# Side chains at a minibinder interface with Secretion system protein E

The target is Secretion system protein E from a Myxococcaceae bacterium.

Target sequence: MGLFSNVFGGGEEYAPLDPSDAAAARIAAQRAALQEMAGRVRDRLELVPAEEMVLLFVGQPPDRFRVAWLTDGDEHNFKGLLCEKGITERDLQRISEFLRVAYERHQREPRFTTMLAGRKLTVSPGPLMISIARS

Starting binder sequence: DIDEDVRELVKSPGRYDVLIEWALEILEAAASTDSKKLREIADRVLDKMERFLEVAREKEKSGGEGGEEELVEIFRELIELYEEMEEEKKKEQ

The two are predicted to dock like this:
């Protein structure tokens, strides 16, 4: 299949993301915020398109990185949460450890490339989407 | 149907993104108000996420056997906490 190639022995040359993939639609939903961020941030960006947000690993995960997430056209990050009175550094340490572990496990999943703001961005789409609706 | 979806999730080790999405939503909700209930929900979510990781890591070390029922139960509890968050958010507005 032409969706990605194993011939790119880890040189950051992943196959293009299929435009019909659900991940592409999720990225498109946050395109303006993503374009703004990609134009401002020079670090490596890796996108994990989730159901209601696009999660970004910025820098060199799992070793040295920060995270942002894009929802409703806006950028959110841990610095923003720390400005809130109800969230502590310990809360963020706990979720940061989860994020680091999730990234390490996520490295086993296929990755793709998308072009945005003149840059190649890495995309790690999930292998399965689950819609959980409870009334 | 939800039970079937949860069992598929716990068998697929790469699907932690759903849990992260829920946790970030709950933390933001708790941060945006002074609601003690939302804060309590956030604490429970963080506890459950940490336990989920512990069980998942132990399951992986055991060659994939054991722990599946505990992962399913933890994920069901996270779904319930997410639903509680949604209900509490409606009361806020």
């Amino acid at each position: 299949m032409g969706l990605f190639s194993n011939v790119f022995g880890g040189g950051e040359e992943y196959a293009p993301l299929d435009p019909s993939d659900a991940a592409a639609a999720r990225i498109a939903a946050q395109r303006a915020a993503l374009q703004e961020m990609a134009g401002r941030v020079r670090d490596r960006l890796e996108l994990v398109p989730a159901e209601e947000m696009v999660l970004l690993f910025v820098g060199q995960p799992p070793d040295r990185f920060r995270v942002a997430w894009l929802t409703d056209g806006d950028e959110h990050n841990f610095k923003g949460l720390l400005c809130e009175k109800g969230i502590t550094e310990r809360d963020l340490q706990r979720i940061s450890e989860f994020l680091r572990v999730a990234y390490e496990r996520h490295q086993r999943e296929p990755r793709f490339t998308t072009m945005l703001a003149g840059r190649k961005l890495t995309v790690s789409p999930g292998p399965l989407m689950i819609s959980i609706a409870r009334s | 149907d939800i039970d079937e979806d949860v069992r598929e999730l716990v068998k697929s080790p790469g699907r932690y993104d759903v849990l992260i999405e829920w946790a970030l939503e709950i933390l933001e909700a708790a941060a945006s108000t002074d609601s003690k209930k939302l804060r309590e929900i956030a604490d429970r979510v963080l506890d459950k996420m940490e336990r989920f990781l512990e069980v998942a890591r132990e399951k992986e070390k055991s060659g994939g056997e054991g722990g599946e029922e505990e992962l399913v139960e933890i994920f069901r509890e996270l779904i319930e906490l997410y639903e509680e968050m949604e209900e509490e958010k409606k009361k806020e507005q």

Every structure and effect described here comes from computational prediction, not from measurement.

## Around target Phe98 and Arg105

The first variant combines p.Tyr16Phe and p.Met49Phe. Binder Tyr16, in helix 2, rests against target Phe98 and Arg105, while Met49, in helix 3, touches Phe98. The predicted result is a setback, so the starting design remains the incumbent, the best design so far. Phe49 reaches target Ile95 as well as Phe98, but Phe16 trades both former partners for Ala102. The missing hydroxyl may matter, although either substitution could be responsible.

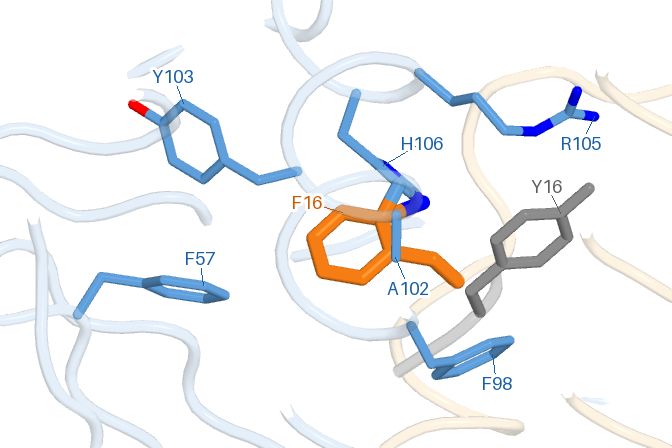
Binder p.Tyr16Phe near target Phe98, Ala102 and Arg105, with the old side chain gray, the new one orange and target residues blue. The close-ups each come from a single predicted structure, whose polar contacts are dashed; the text counts only contacts that most of the models share.

Next come p.Ser12Asn, p.Asp17Glu and p.Met49Ser. Binder Ser12 sits in a loop without a stable partner, Asp17 grazes target Val48 and Ala50, and Met49 touches Phe98. This variant is predicted to engage the target less strongly than the incumbent. Asn12 finds no partner, while Glu17 hydrogen-bonds to target His106 and touches Val48 and Pro127. Ser49 still meets Phe98, but its smaller hydrophobic surface may cost more than Glu17 gains.

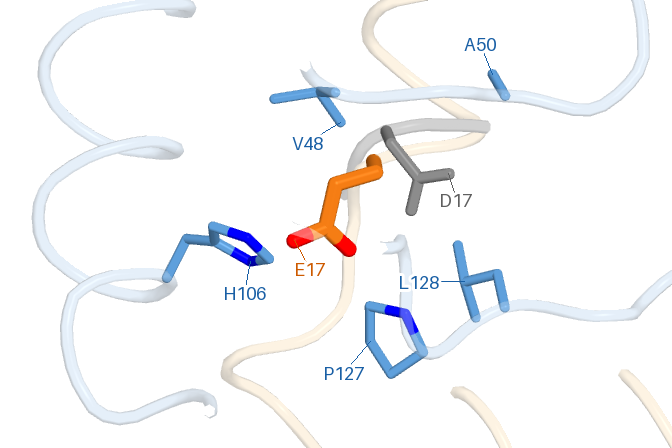
Binder p.Asp17Glu near target Val48, His106 and Pro127.

In the pair p.Ile2Val and p.Glu60Arg, binder Ile2 has no consistent target contact, and Glu60 forms a salt bridge with target Arg105. The predicted hold on the target is far weaker. No reliable complex emerges, so repulsion between binder Arg60 and target Arg105 is only a plausible explanation.

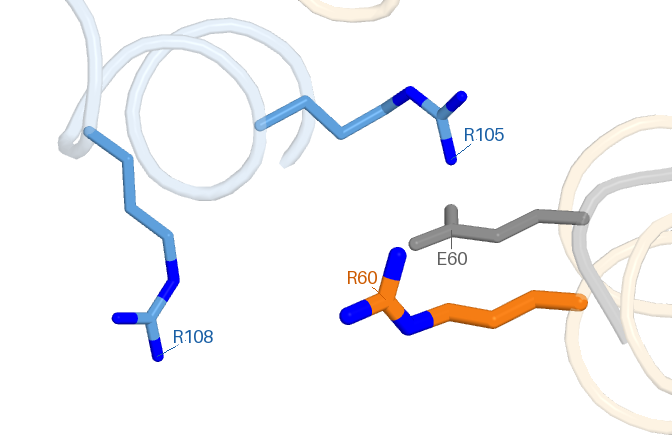
Binder p.Glu60Arg near target Arg105 and Arg108.

## The Pro127 loop and the target's C-terminal end

Now consider p.Arg15Ala, p.Arg57Ala and p.Glu83Arg. Binder Arg15 skims target Gly126, Pro127 and Met129. Arg57 pairs with target Glu97 and touches Val101, but lies near the positive Arg100. Glu83, in helix 4, has no regular partner. In summary, the prediction is an improvement, and this variant becomes the incumbent. Neither alanine keeps a steady contact, while Arg83 hydrogen-bonds to the backbone of target Ile132 and Ala133. That new anchor and relief of repulsion near Arg100 may both help.

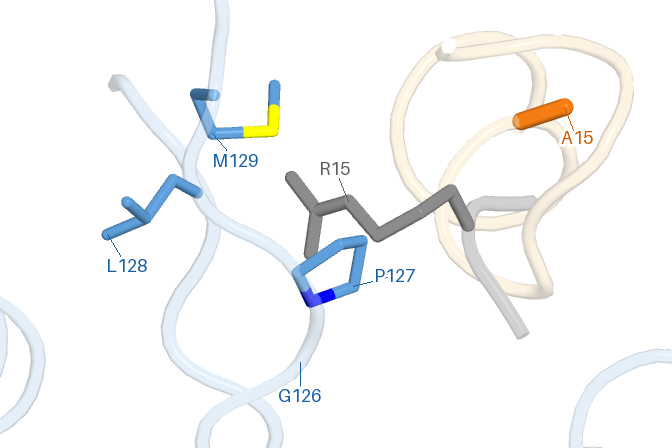
Binder p.Arg15Ala near target Gly126, Pro127 and Met129.

The substitutions p.Gly14Tyr and p.Glu21Phe both fall in binder helix 2. Gly14 only brushes target Pro127, whereas Glu21 lies along Ala50 through Met53, hydrogen-bonding to the backbone of Glu51 and Glu52. The variant is expected to engage the target more strongly and takes over as incumbent. Tyr14 covers target His106, Glu109, Gly126 and Pro127, and Phe21 settles against Val48, Ala50, Met53, Leu55, Pro127 and Ile130. Burying this nonpolar surface probably outweighs the lost hydrogen bonds, though the rings' separate contributions are unknown.

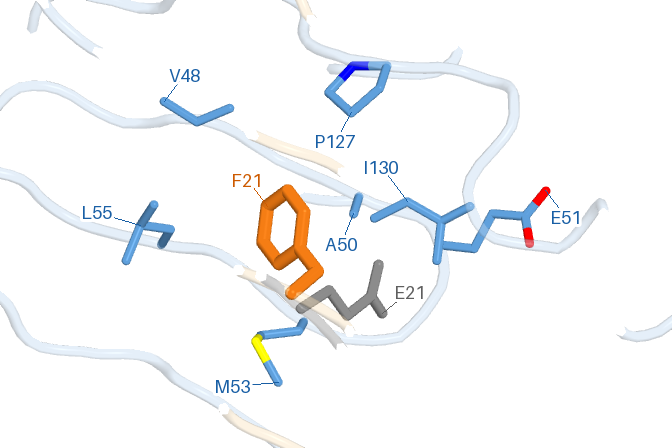
Binder p.Glu21Phe among target Val48, Ala50, Met53, Leu55, Pro127 and Ile130.

Another variant brings together p.Ile2Trp, p.Asp5Ile and p.Phe21Met. In binder helix 1, Ile2 now touches target Ile132, and Asp5 touches Met129 and Ile132; Phe21 occupies the patch just described. The modelled hold is essentially unchanged, and the incumbent stays. Trp2 keeps Ile132, Ile5 loses steady contact, and Met21 retains target Val48, Ala50, Met53 and Leu55. The patch seems to accept a flexible hydrophobic side chain too.

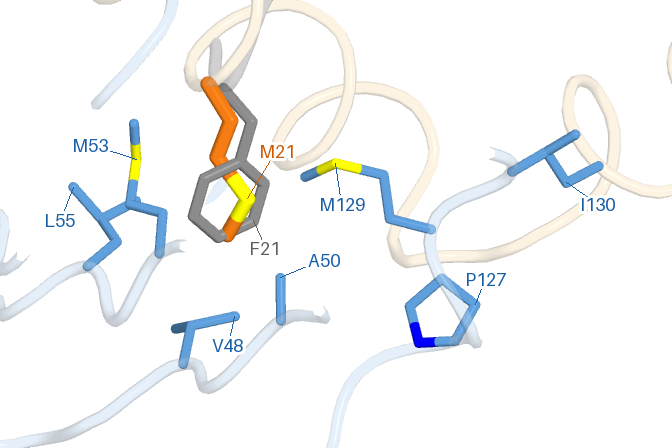
Binder p.Phe21Met among target Val48, Ala50, Met53, Leu55 and Ile130.

## The face of binder helix 2

With p.Ile20Phe, p.Phe21Thr and p.Leu27Asn, three hydrophobic positions change. Binder Ile20 lies against target Phe98 and Leu99, Phe21 against the Met53 patch, and Leu27 against Ile87 and Ile95. The computed outcome is a large setback. There is no trustworthy arrangement to inspect, but the ring at binder position 20 may crowd the interface, while small polar residues at 21 and 27 would cover nonpolar surface poorly.

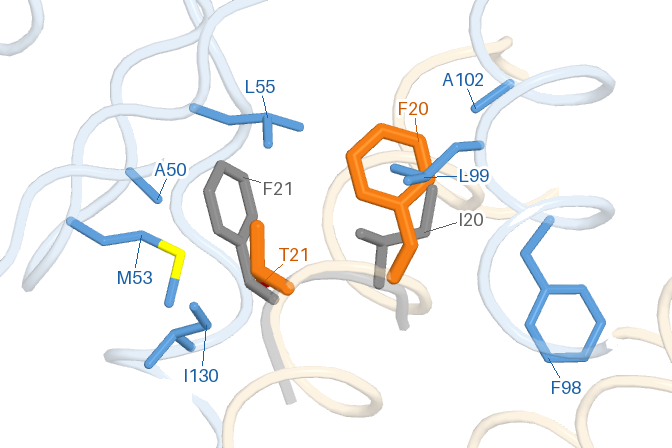
Binder p.Ile20Phe and p.Phe21Thr near target Met53, Leu55, Phe98 and Leu99.

The pair p.Tyr14His and p.Glu28Asp shrinks two side chains. Binder Tyr14 spans target His106, Glu109, Gly126 and Pro127, while Glu28 hydrogen-bonds to Trp69 and His76 and touches Leu81. Predicted engagement is weaker than the incumbent's. His14 hydrogen-bonds to target His106 and keeps Pro127 but covers less surface. Asp28 loses both hydrogen bonds, probably because it is one methylene shorter.

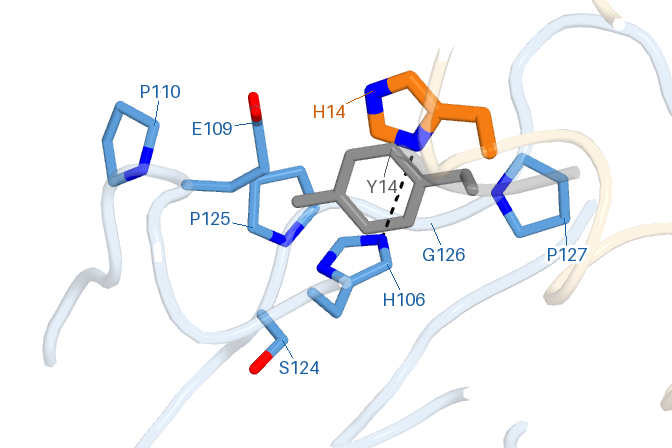
Binder p.Tyr14His near target His106, Glu109, Gly126 and Pro127.

Take p.Asp17Arg with p.Leu46Ile. Binder Asp17 now hydrogen-bonds to target His106 and touches Pro127, and Leu46, in helix 3, lies against Asp91, Arg94 and Ile95. The predicted hold is stronger, making this the new incumbent. Arg17 hydrogen-bonds to target His106 and to both the side chain and backbone of Ser124, and also touches Val48 and Leu128. Ile46 keeps the same partners as leucine. Arginine's reach and multiple donors offer the likelier explanation, but neither substitution is tested alone.

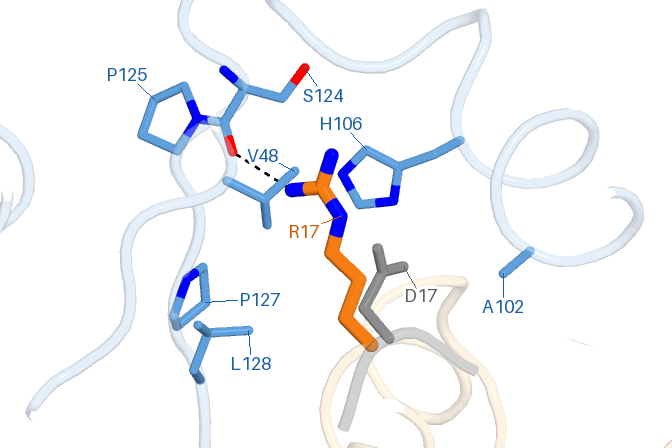
Binder p.Asp17Arg among target Val48, His106, Ser124 and Leu128.

The next set is p.Trp22Glu, p.Leu24Tyr and p.Asp47Asn. Binder Trp22 covers target Ile130, Ile132 and Ala133, Leu24 meets Met53 and Trp69, and Asp47 forms a salt bridge with Arg94. The prediction amounts to a major setback. Glu22 retains only target Ala133, Tyr24 gains no partners, and Asn47 offers Arg94 a neutral hydrogen bond. Uncovering the two isoleucines and giving up a charge pair probably both hurt.

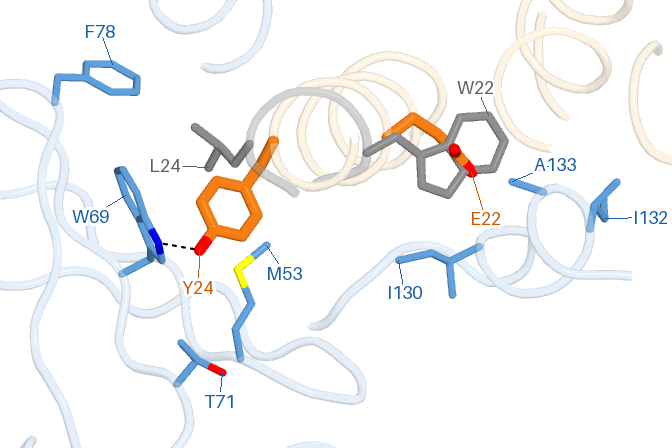
Binder p.Leu24Tyr and p.Trp22Glu near target Met53, Trp69, Ile130, Ile132 and Ala133.

## Along the target helix from Asp91 to His106

The substitutions p.Leu9Trp, p.Ile46Lys and p.Ile79Met involve three binder helices. Leu9 touches target Met129, Ile46 lies against Asp91, Arg94 and Ile95, and Ile79 meets Ala133. This variant is predicted to engage the target far less strongly, and its placement is too uncertain to assign contacts. Lysine could pair with target Asp91, but would also bring positive charge beside Arg94 and the nonpolar Ile95; the bulk of binder Trp9 is another suspect.

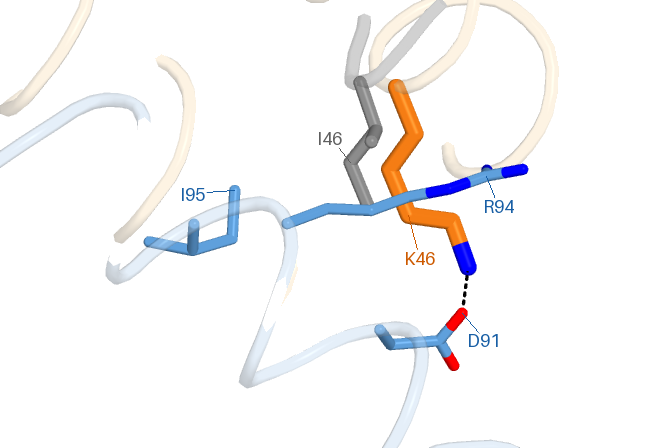
Binder p.Ile46Lys near target Asp91, Arg94 and Ile95.

Now p.Tyr14Gly accompanies p.Tyr16Trp. Binder Tyr14 covers target His106, Gly126 and Pro127 and hydrogen-bonds to Glu109. Tyr16 touches target Phe98, Ala102 and Arg105, hydrogen-bonding to the last. The modelled hold is much weaker. Gly14 merely grazes Pro127, and Trp16 meets Ala102 and His106 without Phe98 or Arg105. Losing both tyrosines' hydrogen bonds and much of their packing likely explains the drop.

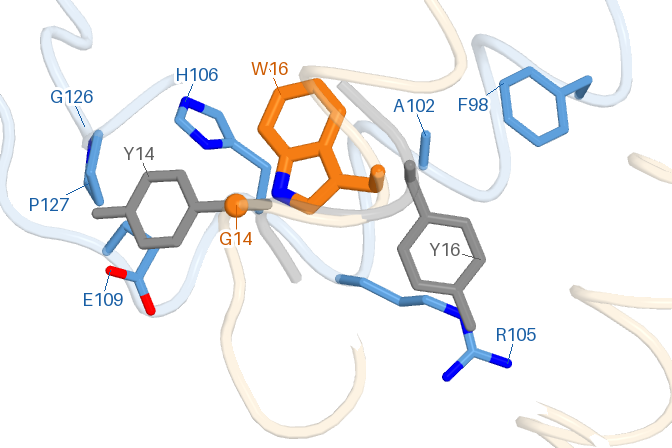
Binder p.Tyr16Trp and p.Tyr14Gly near target Phe98, Arg105, His106, Glu109 and Pro127.

A different combination joins p.Tyr16Trp with p.Asp5Ile and p.Glu28Thr. Binder Tyr16 again starts against target Phe98, Ala102 and Arg105, Asp5 touches Met129, and Glu28 hydrogen-bonds to Trp69 and His76. In summary, a large setback is predicted. Ile5 shifts to target Ile132, Thr28 keeps only the hydrogen bond to Trp69, and Trp16 again loses Arg105. Binder Tyr14 and Arg17 also lose interactions with target His106, suggesting that the larger ring disturbs its neighbors.

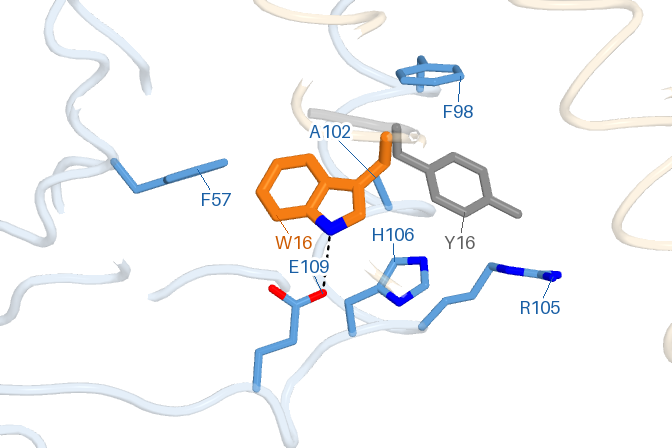
Binder p.Tyr16Trp near target Phe98, Ala102, Arg105 and His106.

In p.Val18Leu with p.Met49Leu, binder Val18 touches target Met129, and Met49 spans Ile95 and Phe98. The computed engagement is weaker than the incumbent's. Leu18 keeps Met129, but Leu49 retains only Phe98, and binder Arg17 loses a hydrogen bond to target Ser124. Methionine's unbranched chain may fit this spot best, though every replacement tried comes with other substitutions.

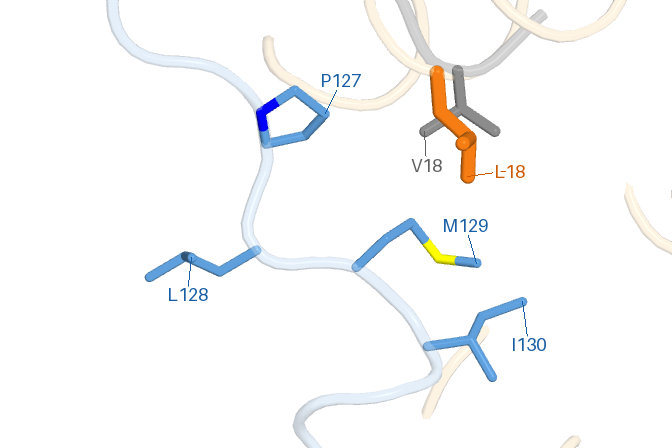
Binder p.Val18Leu near target Pro127, Leu128, Met129 and Ile130.

## Binder positions facing Trp69, Ile87 and Arg94

Three polar sites change in p.Glu28Leu, p.Asp47Ser and p.Tyr82His. Binder Glu28 hydrogen-bonds to target Trp69 and His76, Asp47 pairs with Arg94, and Tyr82 touches Ala133 and hydrogen-bonds to Arg134. The binder's expected hold is weaker. Leu28 rests on target Trp69 and Leu81, Ser47 hydrogen-bonds to Arg94, and His82 scarcely reaches Arg134. The new packing apparently cannot repay the lost hydrogen bonds and salt bridge.

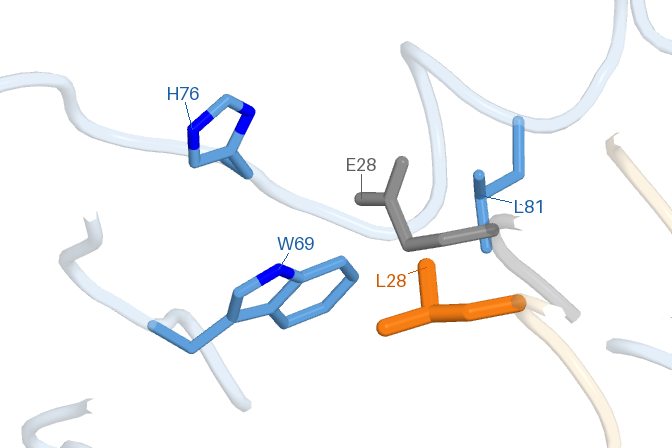
Binder p.Glu28Leu near target Trp69, His76 and Leu81.

For p.Tyr16Val and p.Ala30Phe, recall that binder Tyr16 contacts target Phe98, Ala102 and Arg105; Ala30 only brushes Lys85 and Ile87. The prediction is a severe setback. Phe30 rests against target Ile87, while Val16 keeps Ala102 and Arg105 but loses Phe98 and the hydrogen bond. Phenylalanine, tryptophan and valine all lack tyrosine's hydroxyl, a possible common thread at binder position 16.

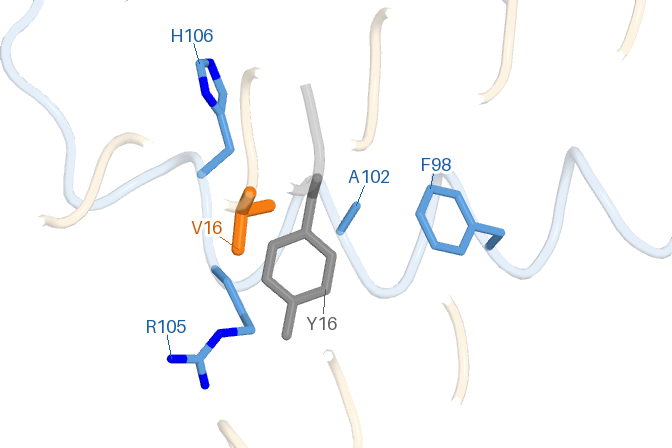
Binder p.Tyr16Val near target Phe98, Ala102 and Arg105.

The substitutions p.Leu27Ile and p.Ile46Val preserve hydrophobic character. Binder Leu27 touches target Leu81 and Ile87, and Ile46 touches Asp91, Arg94 and Ile95. The variant is predicted to engage the target much less strongly. Ile27 exchanges Leu81 for Ile95, Val46 loses Asp91, and binder Arg17 and Met49 lose contacts with target Ser124 and Ile95, respectively. These modest shifts do not fully explain so large a drop.

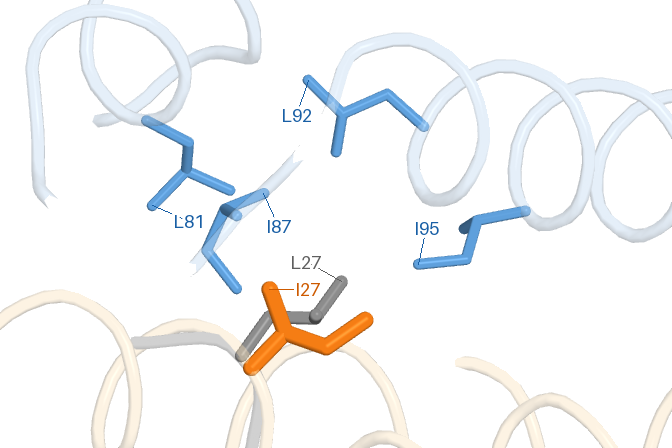
Binder p.Leu27Ile near target Leu81, Ile87, Leu92 and Ile95.

## The whole interface

The best design overall is the incumbent established by p.Asp17Arg and p.Leu46Ile, which also carries p.Gly14Tyr, p.Arg15Ala, p.Glu21Phe, p.Arg57Ala and p.Glu83Arg. It is predicted to bind far better than the starting design, with a confidently modelled interface.

Final binder sequence: DIDEDVRELVKSPYAYRVLIFWALEILEAAASTDSKKLREIADRVIDKMERFLEVAAEKEKSGGEGGEEELVEIFRELIELYREMEEEKKKEQ

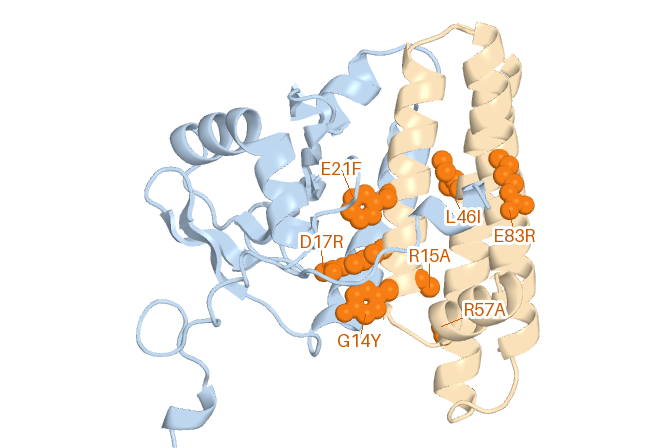
The final complex, with the target pale blue, the binder pale orange and side chains that differ from the start shown as orange spheres.

The predictions favor a hydrophobic center built on binder helices 2 and 3. Position 21 suits phenylalanine, or perhaps methionine, against target Val48, Met53 and Leu55, and binder Trp22 covers target Ile130 and Ile132. Binder Ile20, Leu24, Leu27, Met49 and isoleucine or leucine at 46 cover the surface running from target Trp69 and Ile87 to Ile95 and Phe98.

Around that center, the models prefer side chains long enough to reach polar partners. Each pairing here runs from binder to target: Tyr14 to Glu109, Tyr16 to Arg105, Arg17 to His106 and Ser124, Glu28 to Trp69 and His76, and Tyr82 and Arg83 to the C-terminal residues. Acidic binder residues at 47, 50 and 60 complement target Arg94 and Arg105.

Because substitutions are tested in groups, advice on any single position remains an inference. The predictions argue against polar or charged residues in the hydrophobic center, positive charge facing the target's arginines, shortening binder Tyr14 or Glu28, and replacing Tyr16 or Met49. Even conservative hydrophobic swaps deserve caution, since this surface appears sensitive to shape as well as chemistry.